Side-chain preferences of a nanobody directed at ribosomal protein bL17

The target is the bacterial large ribosomal subunit protein bL17: MRHRNTTKTLGRSKSAREAVLRDLATSIVVYEKIKTTEVKAKTVCPIVEKLITKAKAGDLTARRQLLSYFATEQPVNKLMEVLGPRYKSRNGGYTRIVKIGPRLGDGAPVVQIELV

The starting binder is a nanobody (VHH): QVQLVETGGGLVQPGGSLRLSCTASGFDFRFSDMNWVRQAPGKGLEWLSGIRGHGGKTYYADSVKGRFTISRDNAKNTLYLQMNSLQPDDTAVYFCAKSDGYDADGPNPFGPLAYWGQGTQVTVSS

This is the structural model for those sequences.
Amino acid sequence: MRHRNTTKTLGRSKSAREAVLRDLATSIVVYEKIKTTEVKAKTVCPIVEKLITKAKAGDLTARRQLLSYFATEQPVNKLMEVLGPRYKSRNGGYTRIVKIGPRLGDGAPVVQIELV
Amino acid sequence: QVQLVETGGGLVQPGGSLRLSCTASGFDFRFSDMNWVRQAPGKGLEWLSGIRGHGGKTYYADSVKGRFTISRDNAKNTLYLQMNSLQPDDTAVYFCAKSDGYDADGPNPFGPLAYWGQGTQVTVSS
């Protein structure tokens, strides 16, 4: 039992990473303007863009897919009721990253994610 | 056209209670982080409490924890602050404020307070 080769086959690494990304995606959808590290931003922006693309379909299948991704229904309601309609005639490019600079403490690059 | 209008201030005796209201318009209140801030005479701004747009989690400054309760009614676009056990040093102008954005890595989950009401005066006289 001593040692597992990696933690990712047990879903532990994947589950922890997915929870962080889910929380960040939720925040982007709800608040539309988010400060975070550049690494997190570059990882989550493609995910948010796919979620917005799903929401543009506007049907029950889209709602069910979004409900399976988020831990709560509030971001799903925002996507279906507000963001999907807003981006109906736009194909991709729903997010942008604005550089802010290194943060105090560890110097990590900080950016602002915005919905366009 | 973000508008925040505070009501419910007034004169109260020490140990008394007041409930402040803030009516919001010009934005989707359901998805916004909301805050209460006060300014005592001749002093700086003091953040008191905040409530998340997502999930409704509440946060309090140590100076008011246990005495003040923040709440919201999204159907009425209204933010509340229940203030109990009021003391003379609670005398201040109380502001409702809307956060702009969200700081995922900050010590406080709220973004900058970008929109403010005109405030309501609370006076606790002994």

The site spans target helices, which present Val30, Tyr31, Gln74 and Lys78, and a strand running from Lys33 to Thr37. The binder's CDR1 and CDR2 loops meet the helices, while CDR3 pairs with the strand's backbone and reaches target Tyr31 and Lys40. Numbering is sequential along each chain and follows no antibody scheme. All structures and binding outcomes here are predictions, with no experimental measurement behind them. Each trial modifies the running best, initially the starting binder, and its substitutions are kept only if the variant ranks better.

1. Arg52 to Leu, Tyr102 to Glu and Asp105 to Ser together rank worse than the start. In the starting binder, Arg52 and Tyr102 lie against target Tyr31, and Asp105 forms a salt bridge with target Lys40. The variant cannot be placed reliably, so lost packing and charge pairing are only plausible causes.

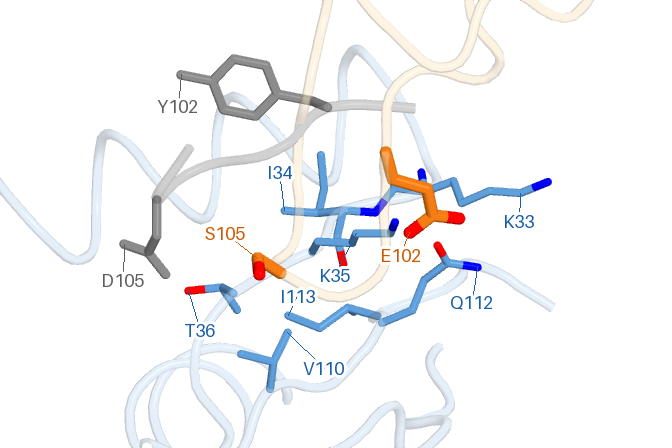
Tyr102 to Glu and Asp105 to Ser are overlaid on the earlier pose near target Lys33, Ile34, Lys35 and Thr36, with old side chains gray, new ones orange and target residues blue. These views use one predicted model apiece and draw its polar contacts as dashes; the text follows the consensus of the predictions, so the two can differ.

2. With Asp33 to Ser and His54 to Tyr, computed binding goes down sharply. Binder Asp33 ordinarily hydrogen-bonds to target Tyr31, and binder His54 rests on target Thr26, Val30, Tyr31 and Gln74. Serine may be too short to keep the aspartate's bond, but no dependable pose emerges and the two effects cannot be separated.

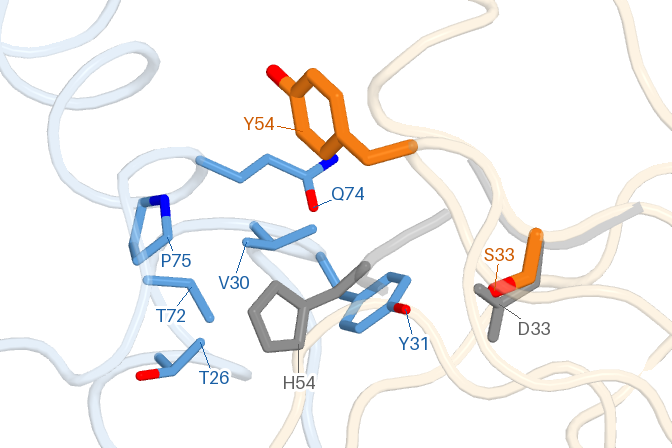
His54 to Tyr and Asp33 to Ser are overlaid on the earlier pose near target Thr26, Val30, Tyr31 and Gln74.

3. The Phe31 to Tyr variant is predicted to bind more tightly and becomes the running best. Either ring sits against target Val30, Gln74 and Lys78, so the contacts do not explain the gain. The added hydroxyl may suit the polar surroundings of that valine.

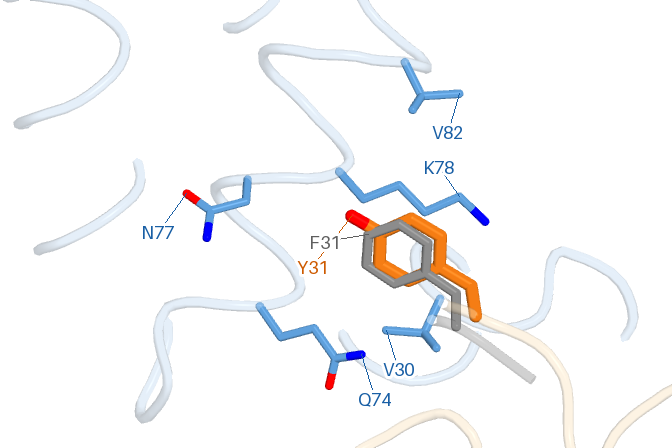
Phe31 to Tyr is shown with target Val30, Gln74 and Lys78.

4. Arg30 to Glu with Gly55 to Arg is expected to hurt greatly. Binder Arg30 pairs with target Glu81 in the running best, while binder Gly55 grazes target Gln74. The new arrangement is uncertain, but glutamate would bring like charges together, and arginine could crowd the space beside Gln74.

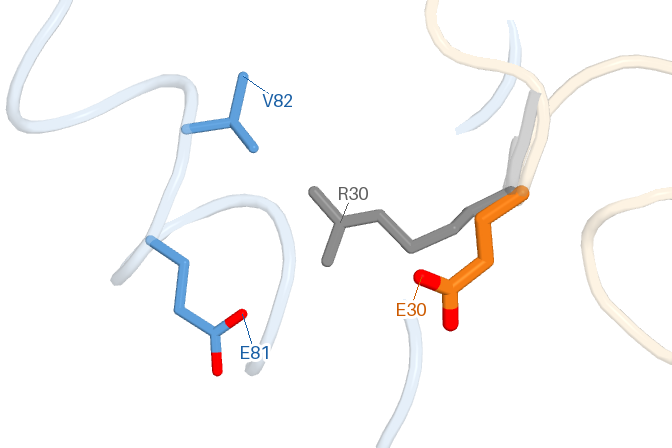
Arg30 to Glu is overlaid on the earlier pose beside target Glu81 and Val82.

5. Gly53 to Met, Asp103 to Trp and Asp105 to Gln rank far worse. Beforehand, the binder has a backbone hydrogen bond from Gly53 to target Gln74, a glancing contact from Asp103 to target Lys35, and the Asp105 salt bridge to target Lys40. Added bulk and lost negative charge near these lysines could both matter, although there is no trustworthy pose to inspect.

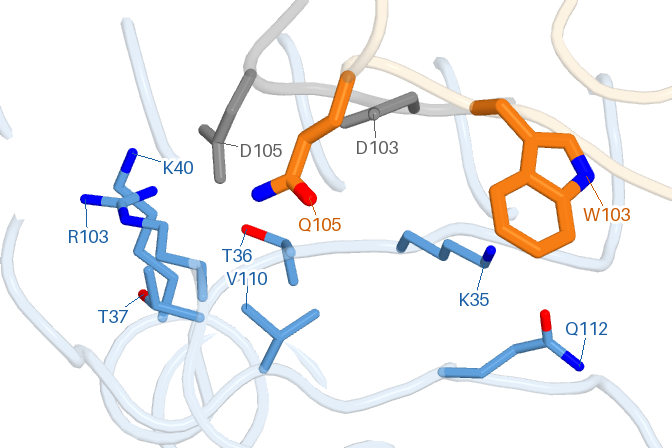
Asp105 to Gln and Asp103 to Trp are overlaid on the earlier pose near target Lys35, Thr36, Thr37 and Lys40.

6. Arg52 to His, Gly53 to Ala and Tyr102 to Ile raise computed binding, and all are carried forward. Binder His52 gives up the arginine's hydrogen bond and most of its contact with target Tyr31, but binder Ala53 gains packing and a backbone hydrogen bond there. Binder Ile102 loses target Ser27 while keeping contact with Tyr31 and Ile34 and the strand pairing. Binder Arg30 also gains a backbone hydrogen bond to target Gln74. The fit around target Tyr31 may improve, though no single substitution can be credited.

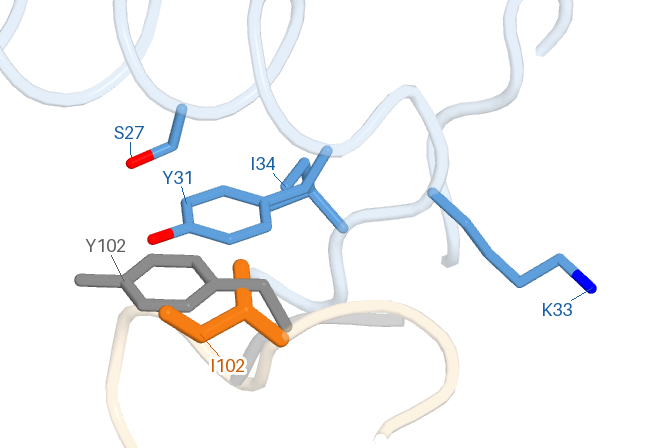
Tyr102 to Ile is shown with target Ser27, Tyr31, Lys33 and Ile34.

7. A variant carrying Asp28 to Tyr, His52 to Leu and Ile102 to Tyr is predicted to bind more weakly. Binder Tyr28 makes fuller contact with target Val82, binder Tyr102 regains target Ser27, and position 52 stays marginal. Binder His54, however, trades its packing against target Val30 and Gln74 for a hydrogen bond to the latter, which may outweigh the added contacts.

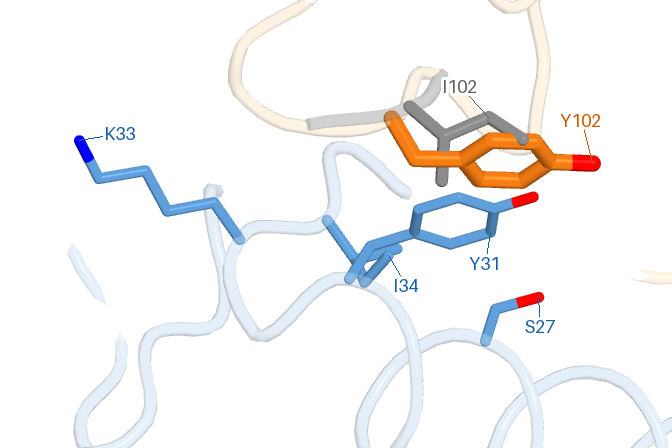
Ile102 to Tyr is shown with target Ser27, Tyr31, Lys33 and Ile34.

8. His54 to Trp with Asp105 to Ser ranks worse. Binder Trp54 covers target Thr26, Val30 and Tyr31, but loses contact with Gln74 and the hydrogen bonds to Tyr31 and Thr72. Binder Ser105 finds target Lys35, Arg103 and Val110, while forfeiting the bonds to Thr36 and Thr37 and the Lys40 salt bridge. The new contacts apparently fail to repay these polar losses.

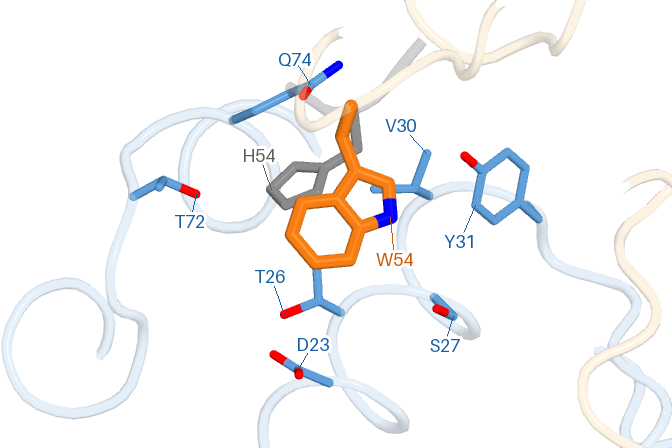
His54 to Trp is shown with target Thr26, Val30, Tyr31, Thr72 and Gln74.

9. Computed binding falls steeply with Asp33 to Glu, Asp100 to Ser and Ile102 to Leu. Serine cannot keep binder Asp100's salt bridge to target Lys33, and the other substitutions reshape side chains that touch target Tyr31. Without a reliable model of the complex, either explanation remains tentative.

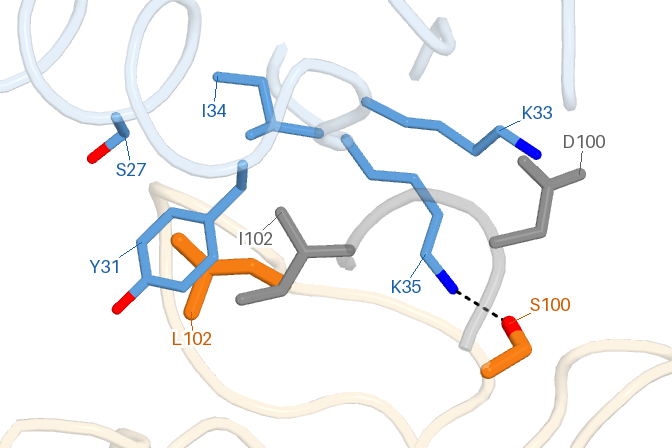
Ile102 to Leu and Asp100 to Ser are shown with target Tyr31, Lys33 and Ile34.

10. His54 to Tyr and Gly55 to Met are expected to help, and both enter the running best. Binder Tyr54 preserves the histidine's hydrogen bonds and extends its packing to target Tyr31 and Thr72, while binder Met55 makes a backbone hydrogen bond to target Gln74. These gains seem to offset binder Arg30 and Tyr31 losing contact with Gln74. The result also casts suspicion on Asp33 to Ser in trial 2, although the surrounding residues differ.

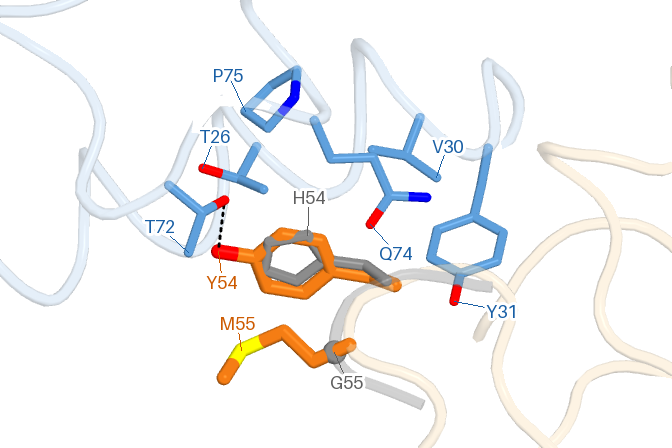
His54 to Tyr and Gly55 to Met are shown with target Thr26, Val30, Tyr31, Thr72 and Gln74.

11. Tyr31 to Gln, Ala104 to Ser and Asp105 to Gln give much weaker predicted binding. In the running best, binder Tyr31 lies against target Val30 and Lys78, Ala104 pairs with the backbone of target Lys35, and Asp105 engages target Thr36, Thr37 and Lys40. The variant has no convincing pose, perhaps because a ring and a charge disappear together.

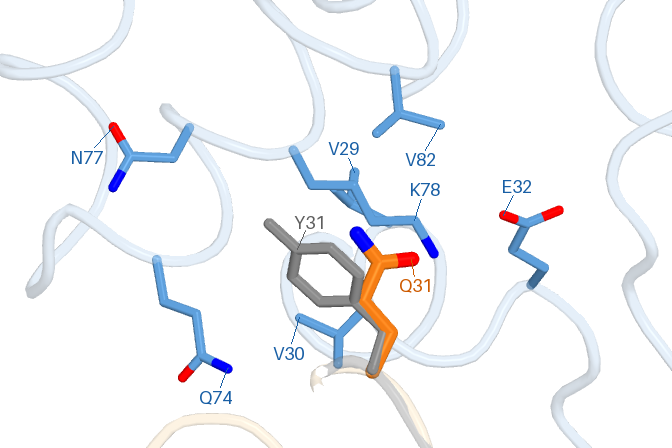
Binder Tyr31 to Gln is overlaid on the earlier pose near target Val30, Gln74 and Lys78.

12. Asp28 to Ala alone ranks worse. The aspartate only brushes target Val82, and alanine makes no lasting contact. Binder Tyr31 also loses its packing against target Val30, suggesting that Asp28 helps indirectly by positioning CDR1.

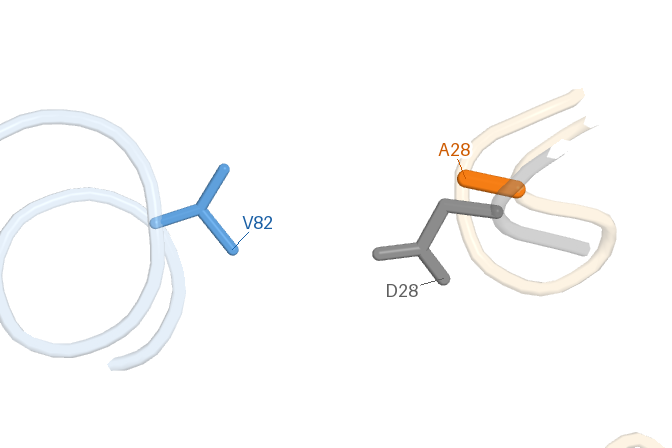
Asp28 to Ala is shown beside target Val82.

13. Tyr31 to Trp with Ile102 to Tyr lowers computed binding. Binder Trp31 adds contact with target Gln74, Tyr102 with target Ser27 and Met55 with target Thr72, whereas binder Asp100 loses its packing against target Lys33. The contacts offer no clear explanation, but touching more of the target evidently need not improve the ranking.

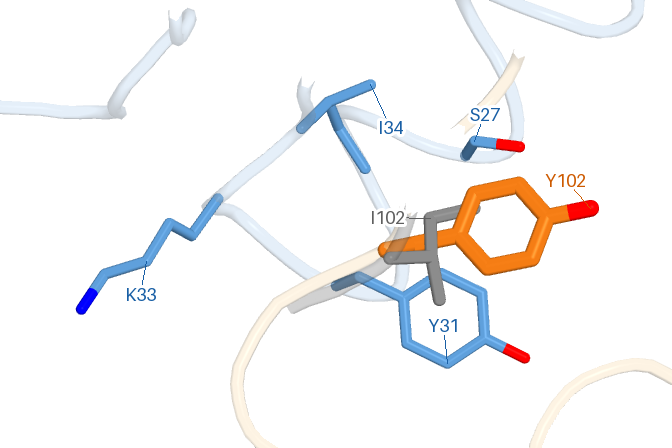
Ile102 to Tyr is shown among target Ser27, Tyr31, Lys33 and Ile34.

14. The Tyr31 to Ile variant is predicted to bind far more weakly. The binder loses the ring that rests on target Val30 and Lys78, and its placement becomes uncertain. Hydrophobicity alone seems insufficient here, possibly because a short, branched side chain lacks the ring's reach and flat face.

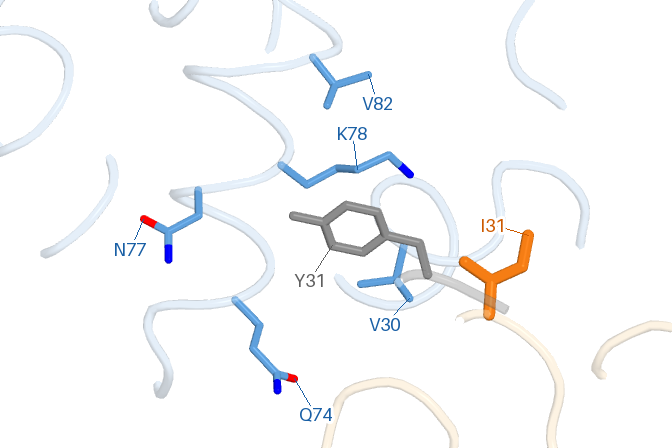
Binder Tyr31 to Ile is shown with target Val30, Gln74 and Lys78.

15. Tyr31 to Phe is expected to hurt. Like the tyrosine, binder Phe31 contacts target Val30 and Lys78. The comparison agrees with trial 3 in favoring the hydroxyl, though no specific bond accounts for the preference.

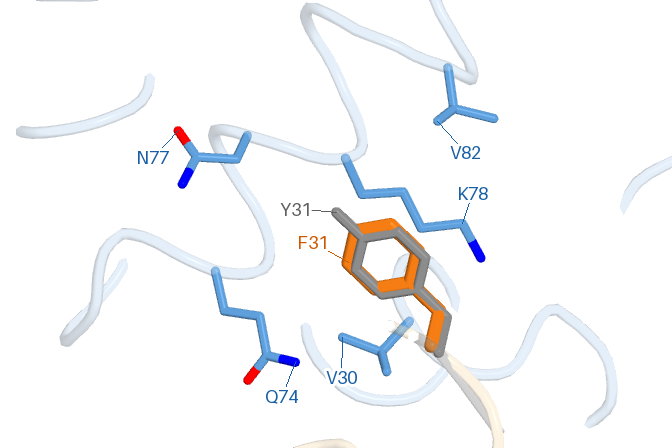
Binder Tyr31 to Phe is shown with target Val30, Gln74 and Lys78.

16. Asp28 to Tyr and Tyr31 to His together rank far worse. The original binder residues lie by target Val82 and against target Val30 and Lys78, respectively, and their replacements cannot be located with confidence. Histidine's smaller, more polar ring may cover this patch poorly, but position 28 could also contribute.

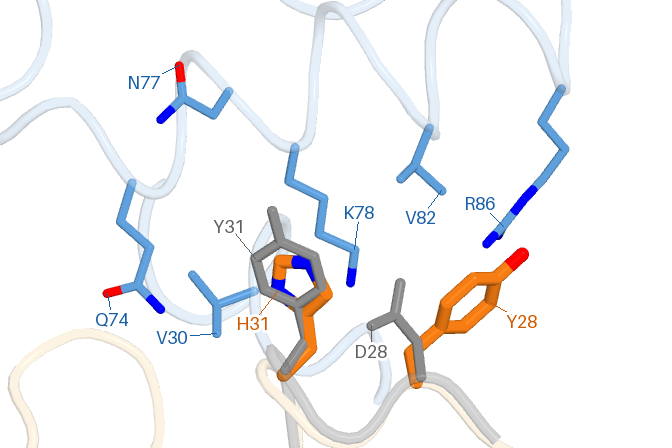
Binder Tyr31 to His and Asp28 to Tyr are overlaid on the earlier pose near target Val30, Lys78 and Val82.

17. With Asp33 to Leu and Ile102 to Gln, computed binding drops by a large margin. Binder Leu33 still touches target Tyr31 but loses the hydrogen bond to it, while binder Gln102 keeps the isoleucine's contacts and bonds to target Ser27. Binder His52 and Tyr54 gain hydrogen bonds to target Tyr31 and Ser27, respectively, yet Tyr54 loses target Thr72 and its backbone bond to target Tyr31. The rearranged network probably fits the site less well.

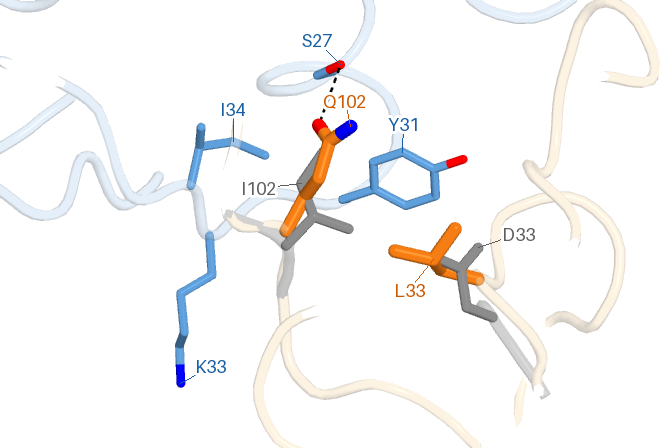
Ile102 to Gln and Asp33 to Leu are shown with target Ser27, Tyr31, Lys33 and Ile34.

The best design overall is the variant from trial 10: QVQLVETGGGLVQPGGSLRLSCTASGFDFRYSDMNWVRQAPGKGLEWLSGIHAYMGKTYYADSVKGRFTISRDNAKNTLYLQMNSLQPDDTAVYFCAKSDGIDADGPNPFGPLAYWGQGTQVTVSS

It carries Phe31 to Tyr, Arg52 to His, Gly53 to Ala, His54 to Tyr, Gly55 to Met and Tyr102 to Ile. It ranks far better than the start, and its interface is predicted with confidence.

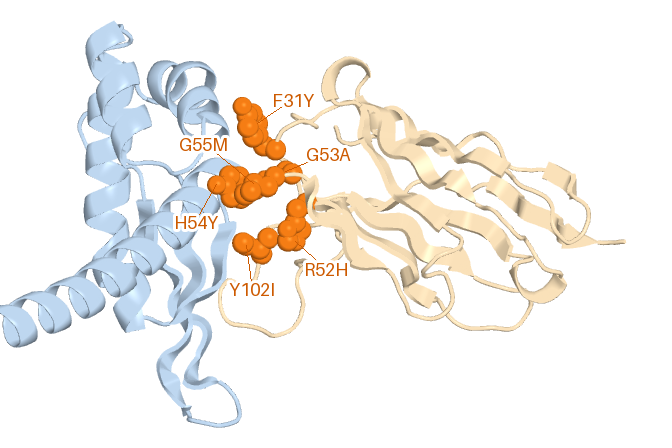
The final complex is shown with the target pale blue, the binder pale orange and the side chains that differ from the start as orange spheres.

The predictions favor a binder that surrounds target Val30 and Tyr31 while pairing with the neighboring strand. The clearest preference is at binder position 31, where single substitutions place tyrosine above phenylalanine and far above isoleucine. Around target Tyr31, the favored binder has a hydrogen-bonding Asp33, a small Ala53, an aromatic and hydrogen-bonding Tyr54, and a compact, hydrophobic Ile102, with His52 and Met55 alongside. Binder positions 102 and 104 supply the backbone pairing, and binder Arg30, Asp100 and Asp105 complement target Glu81, Lys33 and Lys40, respectively. Evidence for these other positions comes from combined substitutions and is less certain.

The predictions argue against removing or reversing those charges, replacing binder Asp33, abandoning the ring at position 31, or trimming the peripheral Asp28 to alanine. They also give little support to extra bulk or new hydrogen bonds that come at the expense of existing contacts.